Designing a nanobody against an archaeal phosphatase domain protein

The target was a tyrosine specific protein phosphatases domain-containing protein from unclassified Euryarchaeota, with this sequence: MDEIYTIEDGRVGGRPGPTRLPWDLAVLKAEGFSVIVSFECDRLDPGEIRAAGIEHKMICVDDFTAPTIDQLFEFNEFVDRKIKEGKNVLTHCYAGRGRTGTFLASRLIWRGKPVEDAMKEVRAKILATQGTLAGAIEPVQLAALHHFARALTSRN

The starting binder was a nanobody of 121 residues: QVQLQESGGGLVQAGGSLRLSCAASGRTSGIRSMGWFRQAPGTEREFVAAINWGNGAAYYADSVKGRFTISIDKAKNTVYLQMNSLKPEDTAVYYCAAHALTPDGILKRYWGQGTQVTVSS

The site combined a target strand, I4 to T6, with two helices, one carrying A26 to E31 and the other A124 to T129. The binder's CDR3 loop paired with the strand through the backbones of G105 and L107, and reached the target's acidic D2, E3 and E31. CDR1 and CDR2 gathered around target A30 and E31, while framework residues F37 and F47 covered target V27.

Residues are numbered sequentially along each chain, without an antibody numbering scheme. Every structure and every change in binding came from a prediction model, and none was measured. Each round started from the best design so far and was compared with it.

1. P103G left the binder's predicted affinity on par with that of the starting design. Neither proline nor glycine at this CDR3 position made steady contact with the target, although binder N52 gained some packing against target A30. Proline restricts a backbone and glycine frees it, so the loop apparently did not depend on that restraint. The replacement was not kept.

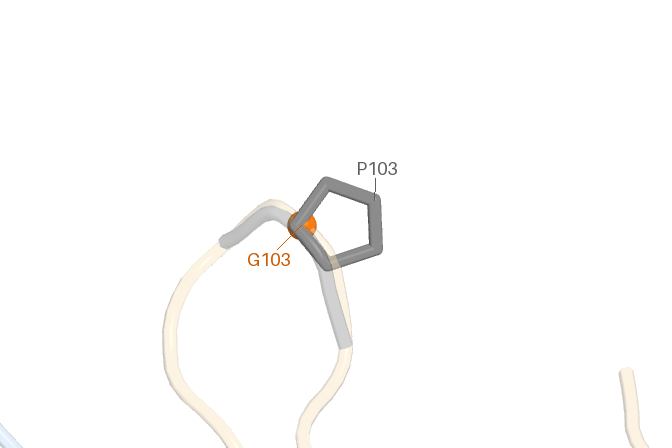
Binder replacement P103G, with the old side chain gray and the new one orange; target residues, blue in close-ups, are too distant to appear here. Only one of the repeated predictions is pictured each time, with dashes for its possible hydrogen bonds; the description keeps to bonds found in a majority of the models.

2. With R32Y introduced, the computed affinity fell sharply. In CDR1, R32 had hydrogen bonded to the backbone of target G10 and E31. With tyrosine there, the model could not place the binder reliably, leaving no new contacts to interpret. A rigid ring may have fitted poorly where a flexible chain had lain, but that was only an inference. R32 stayed.

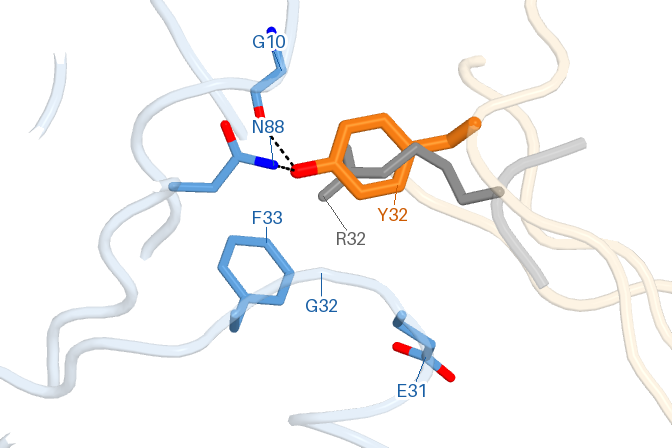
Binder replacement R32Y, with target G10, E31, G32, F33 and N88.

3. The variant carrying S33A and D104F was predicted to bind more strongly. In CDR1, alanine rested against target A30 and E31 as serine had, without a hydroxyl to bury. In CDR3, F104 kept the backbone hydrogen bond to target K125 and added packing against A124, K125 and A128, while binder K108 lost its salt bridge to target E3. Either nonpolar side chain could have suited the helix it faced, so neither could take the credit alone. Both went forward in the best design so far.

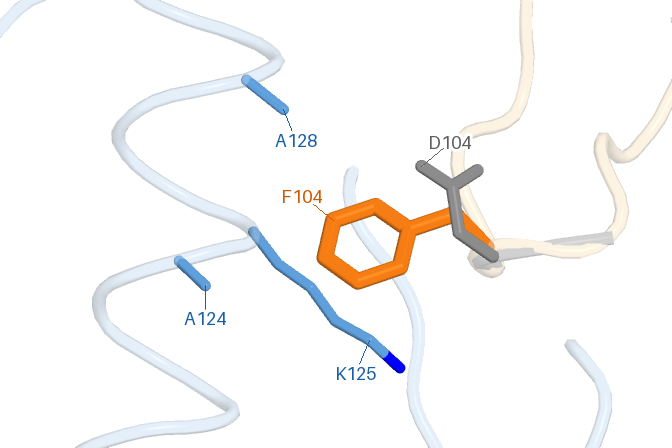
Binder replacement D104F, with target A124, K125 and A128.

4. Per the model, G54N probably left recognition of the target intact. This CDR2 position had no lasting contact with the target before or after, so the added amide apparently found no partner across the interface. G54 was retained.

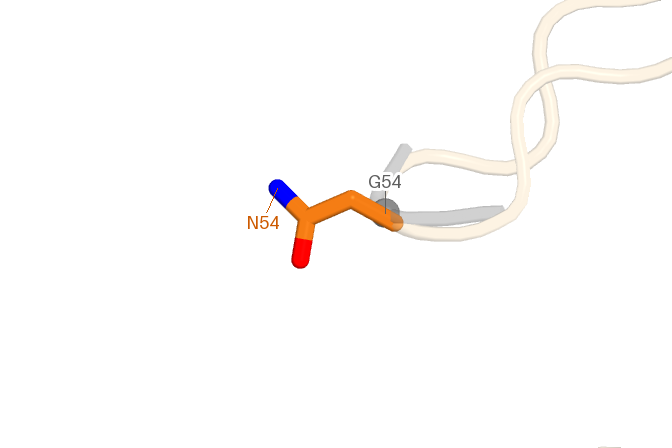
Binder replacement G54N, with no target residue near enough to draw.

5. When N52D and L107F were applied together, predicted binding went down steeply. In CDR2, N52 had packed against target A30 and hydrogen bonded to its backbone, whereas aspartate only grazed target A30 and G32. F107 kept leucine's backbone bond to target I4 and its packing against I4, E31 and F33. Elsewhere, binder R32 lost its bonds to target G10 and E31, and binder F104 its bond to target K125. A charged aspartate cannot donate a hydrogen bond as asparagine can, and the larger ring may have displaced its neighbours, so either could have contributed. Both were dropped.

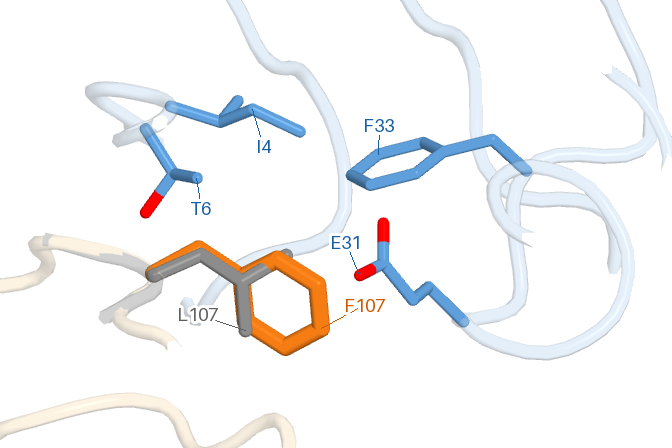
Binder replacement L107F, with target I4, T6, E31 and F33.

6. A33V made the modelled binding much looser than that of the best design so far. Valine touched the same target residues as alanine, A30 and E31, and the only loss was the packing of binder L101 against target T6. Those contacts hardly explained so large a drop. Possibly the space against the helix was too tight for a branched side chain. A33 stayed.

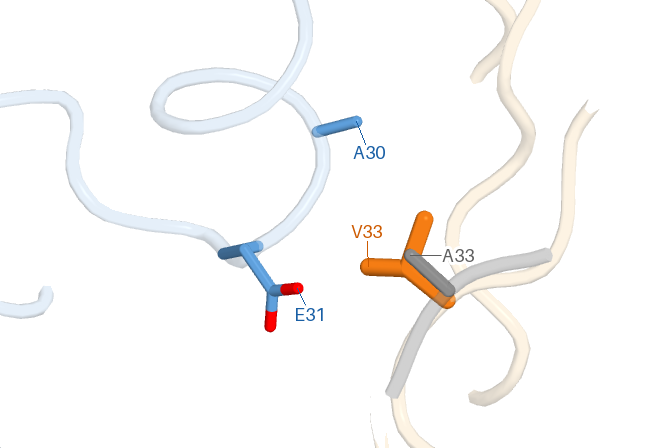
Binder replacement A33V, with target A30 and E31.

7. With H99S introduced, the predicted affinity rose. Histidine at the start of CDR3 had both packed against target E31 and hydrogen bonded to it, and serine did the same, so the contacts alone did not explain the gain. A small hydroxyl may have served the glutamate with less crowding than a ring. S99 joined A33 and F104 in the best design so far.

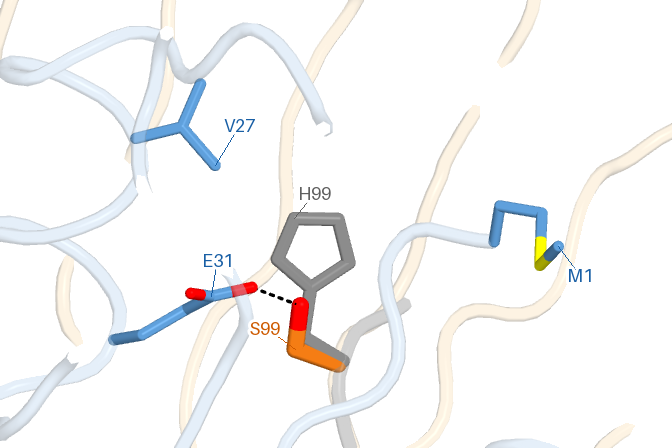
Binder replacement H99S, with target M1, V27 and E31.

8. The R32T variant was expected to bind about as strongly as the best design so far. Threonine gave up arginine's hydrogen bonds to the backbone of target G10 and E31, and merely brushed A30 and E31. Those bonds therefore seemed dispensable here, which suggested that tyrosine's earlier trouble had more to do with its shape. The replacement was not kept.

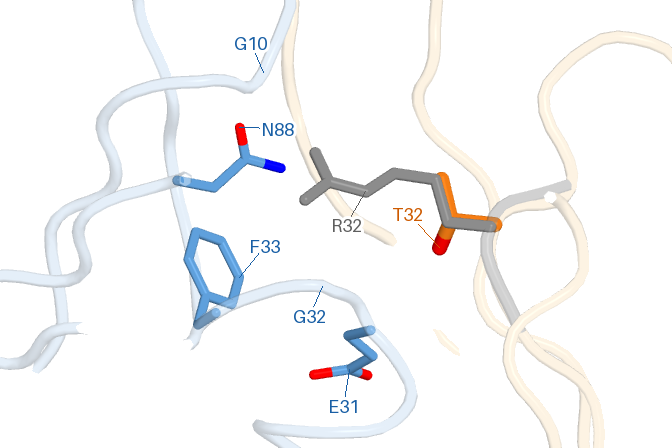
Binder replacement R32T, with target G10, E31, G32, F33 and N88.

9. Per the model, N52I with R109I probably impaired recognition severely. I52 lay against target A30 but could not make asparagine's hydrogen bond. In CDR3, R109 had by now been forming salt bridges with both target D2 and E31, and isoleucine offered only packing against E31. Binder A33 also came away from target A30 and E31, and binder F47 from target D24. Removing polar links in two loops plausibly unseated the binder, though their shares could not be separated. Neither replacement went forward.

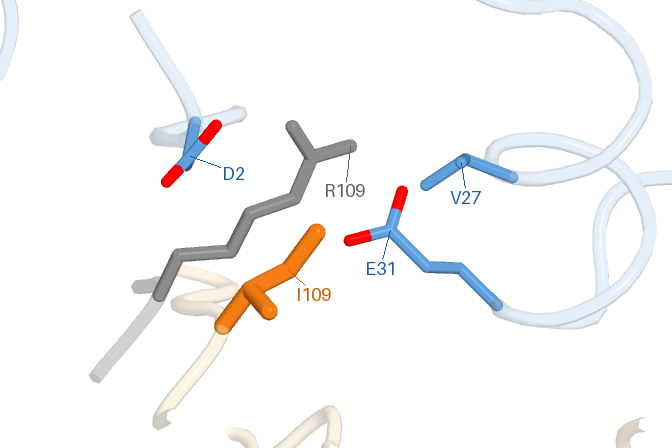
Binder replacement R109I, with target D2, V27 and E31.

10. When L107I was applied, computed binding stayed about flat. The backbone hydrogen bond with target I4 survived, while the side chain's packing moved from target I4, E31 and F33 to T6 and F33. An aliphatic residue of the same size seemed an adequate substitute beside the strand. L107 remained.

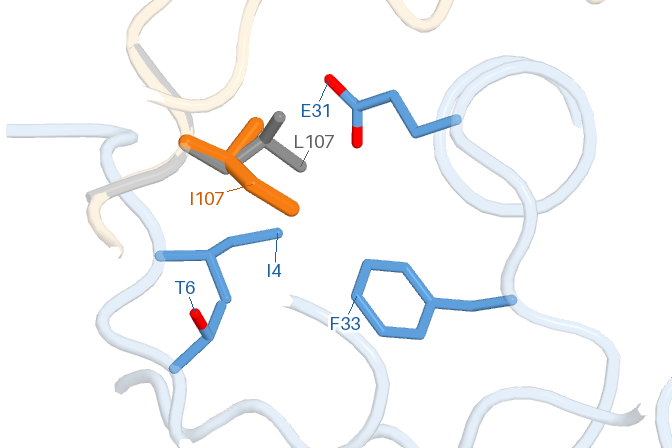
Binder replacement L107I, with target I4, T6, E31 and F33.

11. G54R gave a predicted affinity level with that of the best design so far. Like glycine and asparagine before it, the long, charged arginine made no steady contact with the target. The position appeared to lie outside the working interface, and glycine stayed.

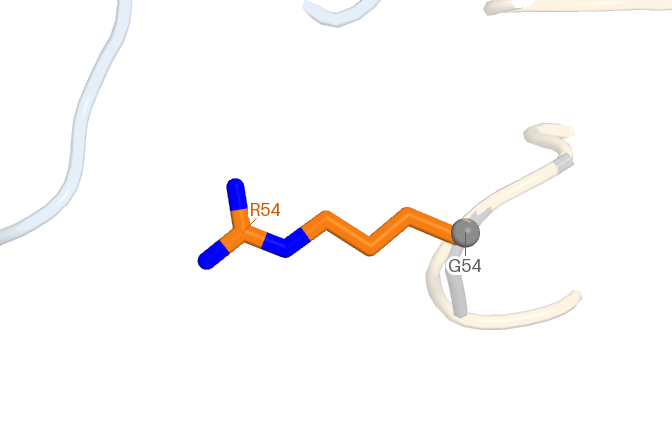
Binder replacement G54R, with no target residue near enough to draw.

12. With Y59W and L107R introduced, the modelled affinity fell a long way. In CDR2, tryptophan covered target K29 and A30 as tyrosine had. R107 kept leucine's contacts with target I4, E31 and F33 and added a hydrogen bond to the E31 backbone, while binder R32 lost its bonds to target G10 and E31. Since R32T had shed those bonds harmlessly, likelier causes were a charge placed beside hydrophobic residues or extra bulk at either position. The pair was discarded.

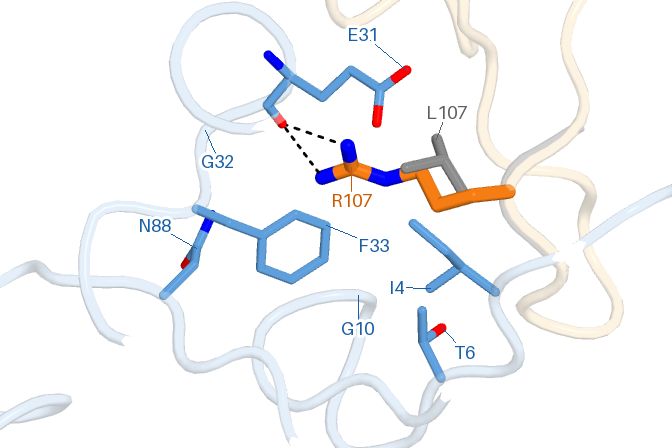
Binder replacement L107R, with target residues including I4, G10, E31 and F33.

13. The variant carrying K108Y and R109V was predicted to bind far less strongly. K108 had rested against target E3 and R109 had paired with target D2 and E31, but neither new residue held a steady contact. CDR3 also seemed to slip by one residue: the backbone bond to target T6 passed from G105 to F104, I106 bonded to target I4, and P103 to target K125. The basic pair may have helped to align the loop by engaging this acidic patch. Both original residues stayed.

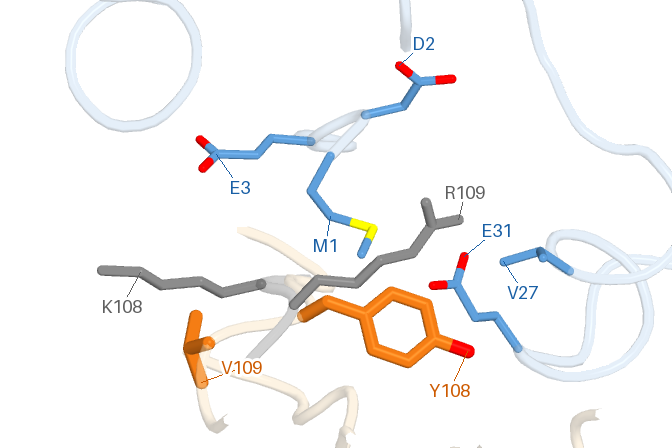
Binder replacements K108Y and R109V, with target M1, D2, E3, V27 and E31.

14. Per the model, A50S with N52Q probably weakened recognition greatly. In CDR2, serine pressed against target A30, which alanine had only skimmed, and glutamine preserved the hydrogen bond to the A30 backbone. Yet the surroundings shifted. Binder F47 traded target D24 and V27 for A30, binder A33 lost target A30, and binder L101 and R109 picked up target D9 and V27, respectively. The longer amide or the added hydroxyl may have forced a different seating on the helix. Neither was kept.

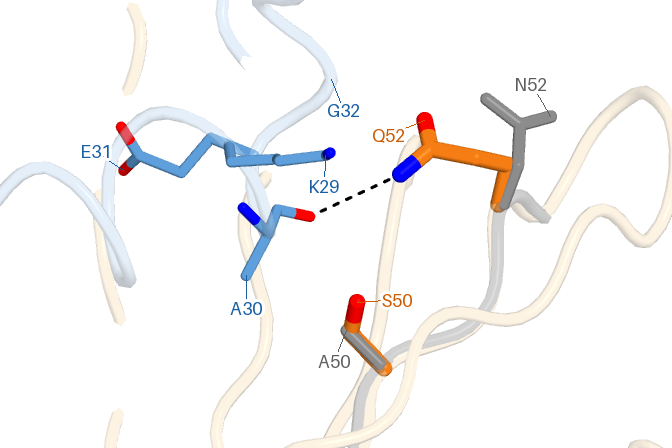
Binder replacements A50S and N52Q, with the old binder laid onto the new pose beside target K29, A30, E31 and G32.

15. When R32K was applied, expected binding hardly moved. Lysine kept the positive charge but lost the bonds to the backbone of target G10 and E31, making only glancing contact with A30 and E31. Taken with threonine, it suggested that neither those bonds nor the charge was essential. R32 was retained.

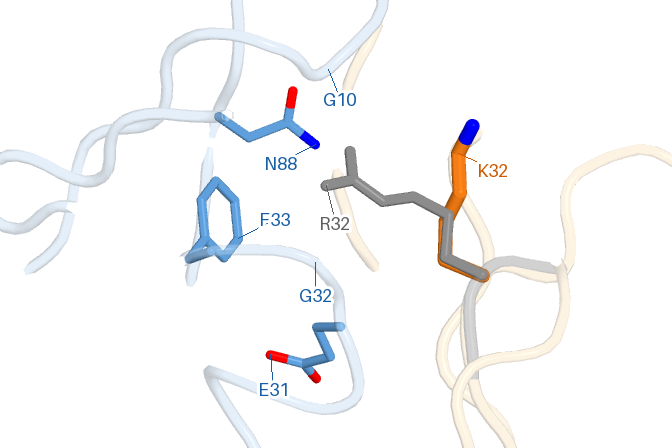
Binder replacement R32K, with target G10, E31, G32, F33 and N88.

16. L101M with G105E left predicted binding on par with the best design so far. In CDR3, methionine kept leucine's contact with target G10 and also reached T6. E105 preserved glycine's backbone bonds to target T6 and formed a salt bridge with target K125, but sat near the target's negatively charged D9 and E121. Binder F47 lost touch with target D24. Gains and penalties may have cancelled, and the pair was not adopted.

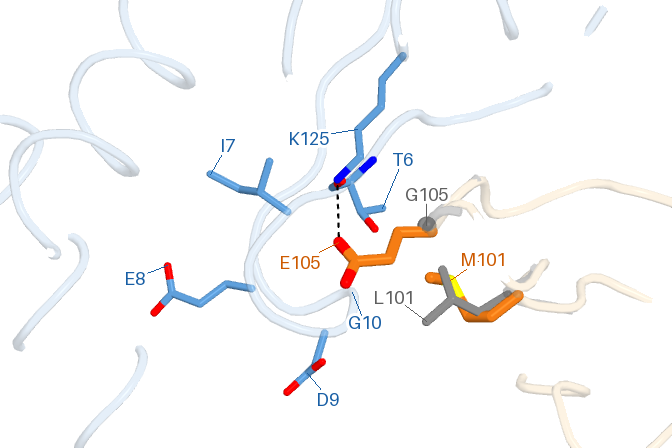
Binder replacements L101M and G105E, with target residues including T6, D9, G10 and K125.

17. With G54A and F104D introduced, the computed affinity held steady. Binder position 54 again made no lasting contact. Restoring aspartate at 104 removed the packing against target A124, K125 and A128, but recovered the backbone bond to K125, which F104 had by then lost. The ring thus seemed unnecessary in this setting. That hinted at a role for S33A in round 3, although no variant tested it alone. The best design so far was unchanged.

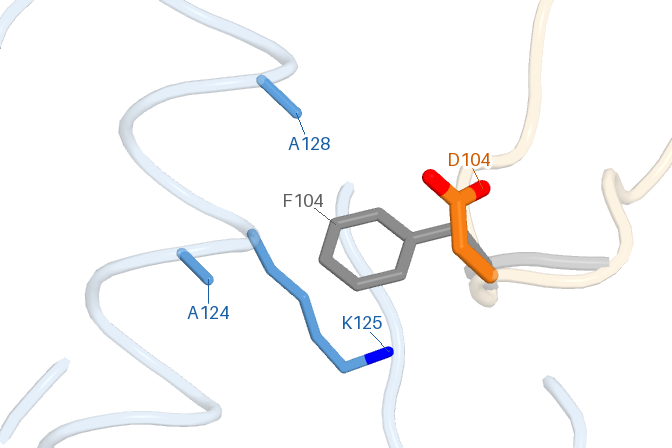
Binder replacement F104D, with target A124, K125 and A128.

18. The variant carrying N52M and K108N was predicted to bind much more weakly. Methionine lost asparagine's hydrogen bond to target A30 and lay against target G32 instead, while N108 gave up lysine's contact with target E3. As in round 9, binder A33 left target A30 and E31, and binder F47 left target D24. The repetition suggested that N52 helped to seat the binder on the helix, though K108N may also have contributed. Both were dropped.

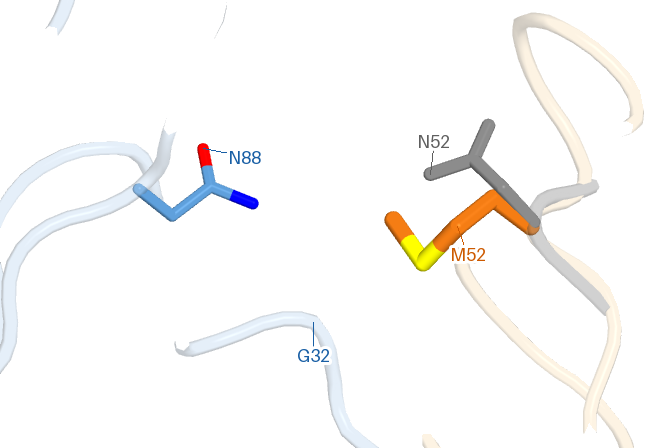
Binder replacement N52M, with the old binder laid onto the new pose beside target G32 and N88.

The best design overall came from round 7 and carried S33A, H99S and D104F. It was predicted to bind far better than the starting design, with a confidently modelled interface. This was its sequence: QVQLQESGGGLVQAGGSLRLSCAASGRTSGIRAMGWFRQAPGTEREFVAAINWGNGAAYYADSVKGRFTISIDKAKNTVYLQMNSLKPEDTAVYYCAASALTPFGILKRYWGQGTQVTVSS

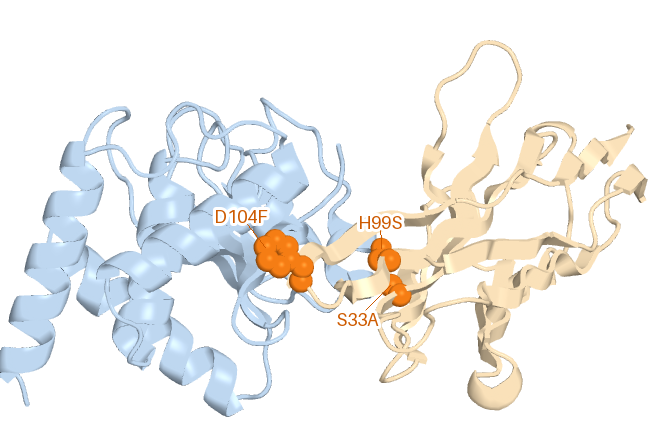
The whole final complex, with the target pale blue, the binder pale orange and the side chains that differ from the start as orange spheres.

So what did this target want from a binder? Against target A30 and E31, the predictions favored small side chains: alanine at binder position 33, where valine was costly, and a hydrogen-bonding serine at 99. They also favored keeping binder N52 bonded to the target's A30 backbone. Every variant that replaced it fared far worse, although each carried a second replacement. Binder F47 and Y59 supplied aromatic packing along the same helix.

Along the target strand, the favored designs kept the backbone pairing of binder positions 105 and 107, with I106 packed between them and leucine or isoleucine at 107. They also kept the basic K108 and R109 facing target D2, E3 and E31. Binder positions 54 and 103 appeared permissive, as did 101, 104 and 105 in the combinations tried, and position 32 accepted arginine, lysine or threonine. The predictions argued against tyrosine at 32 and valine at 33 and, less directly because the replacements came in pairs, against phenylalanine or arginine at 107 and the loss of positive charge at 108 and 109.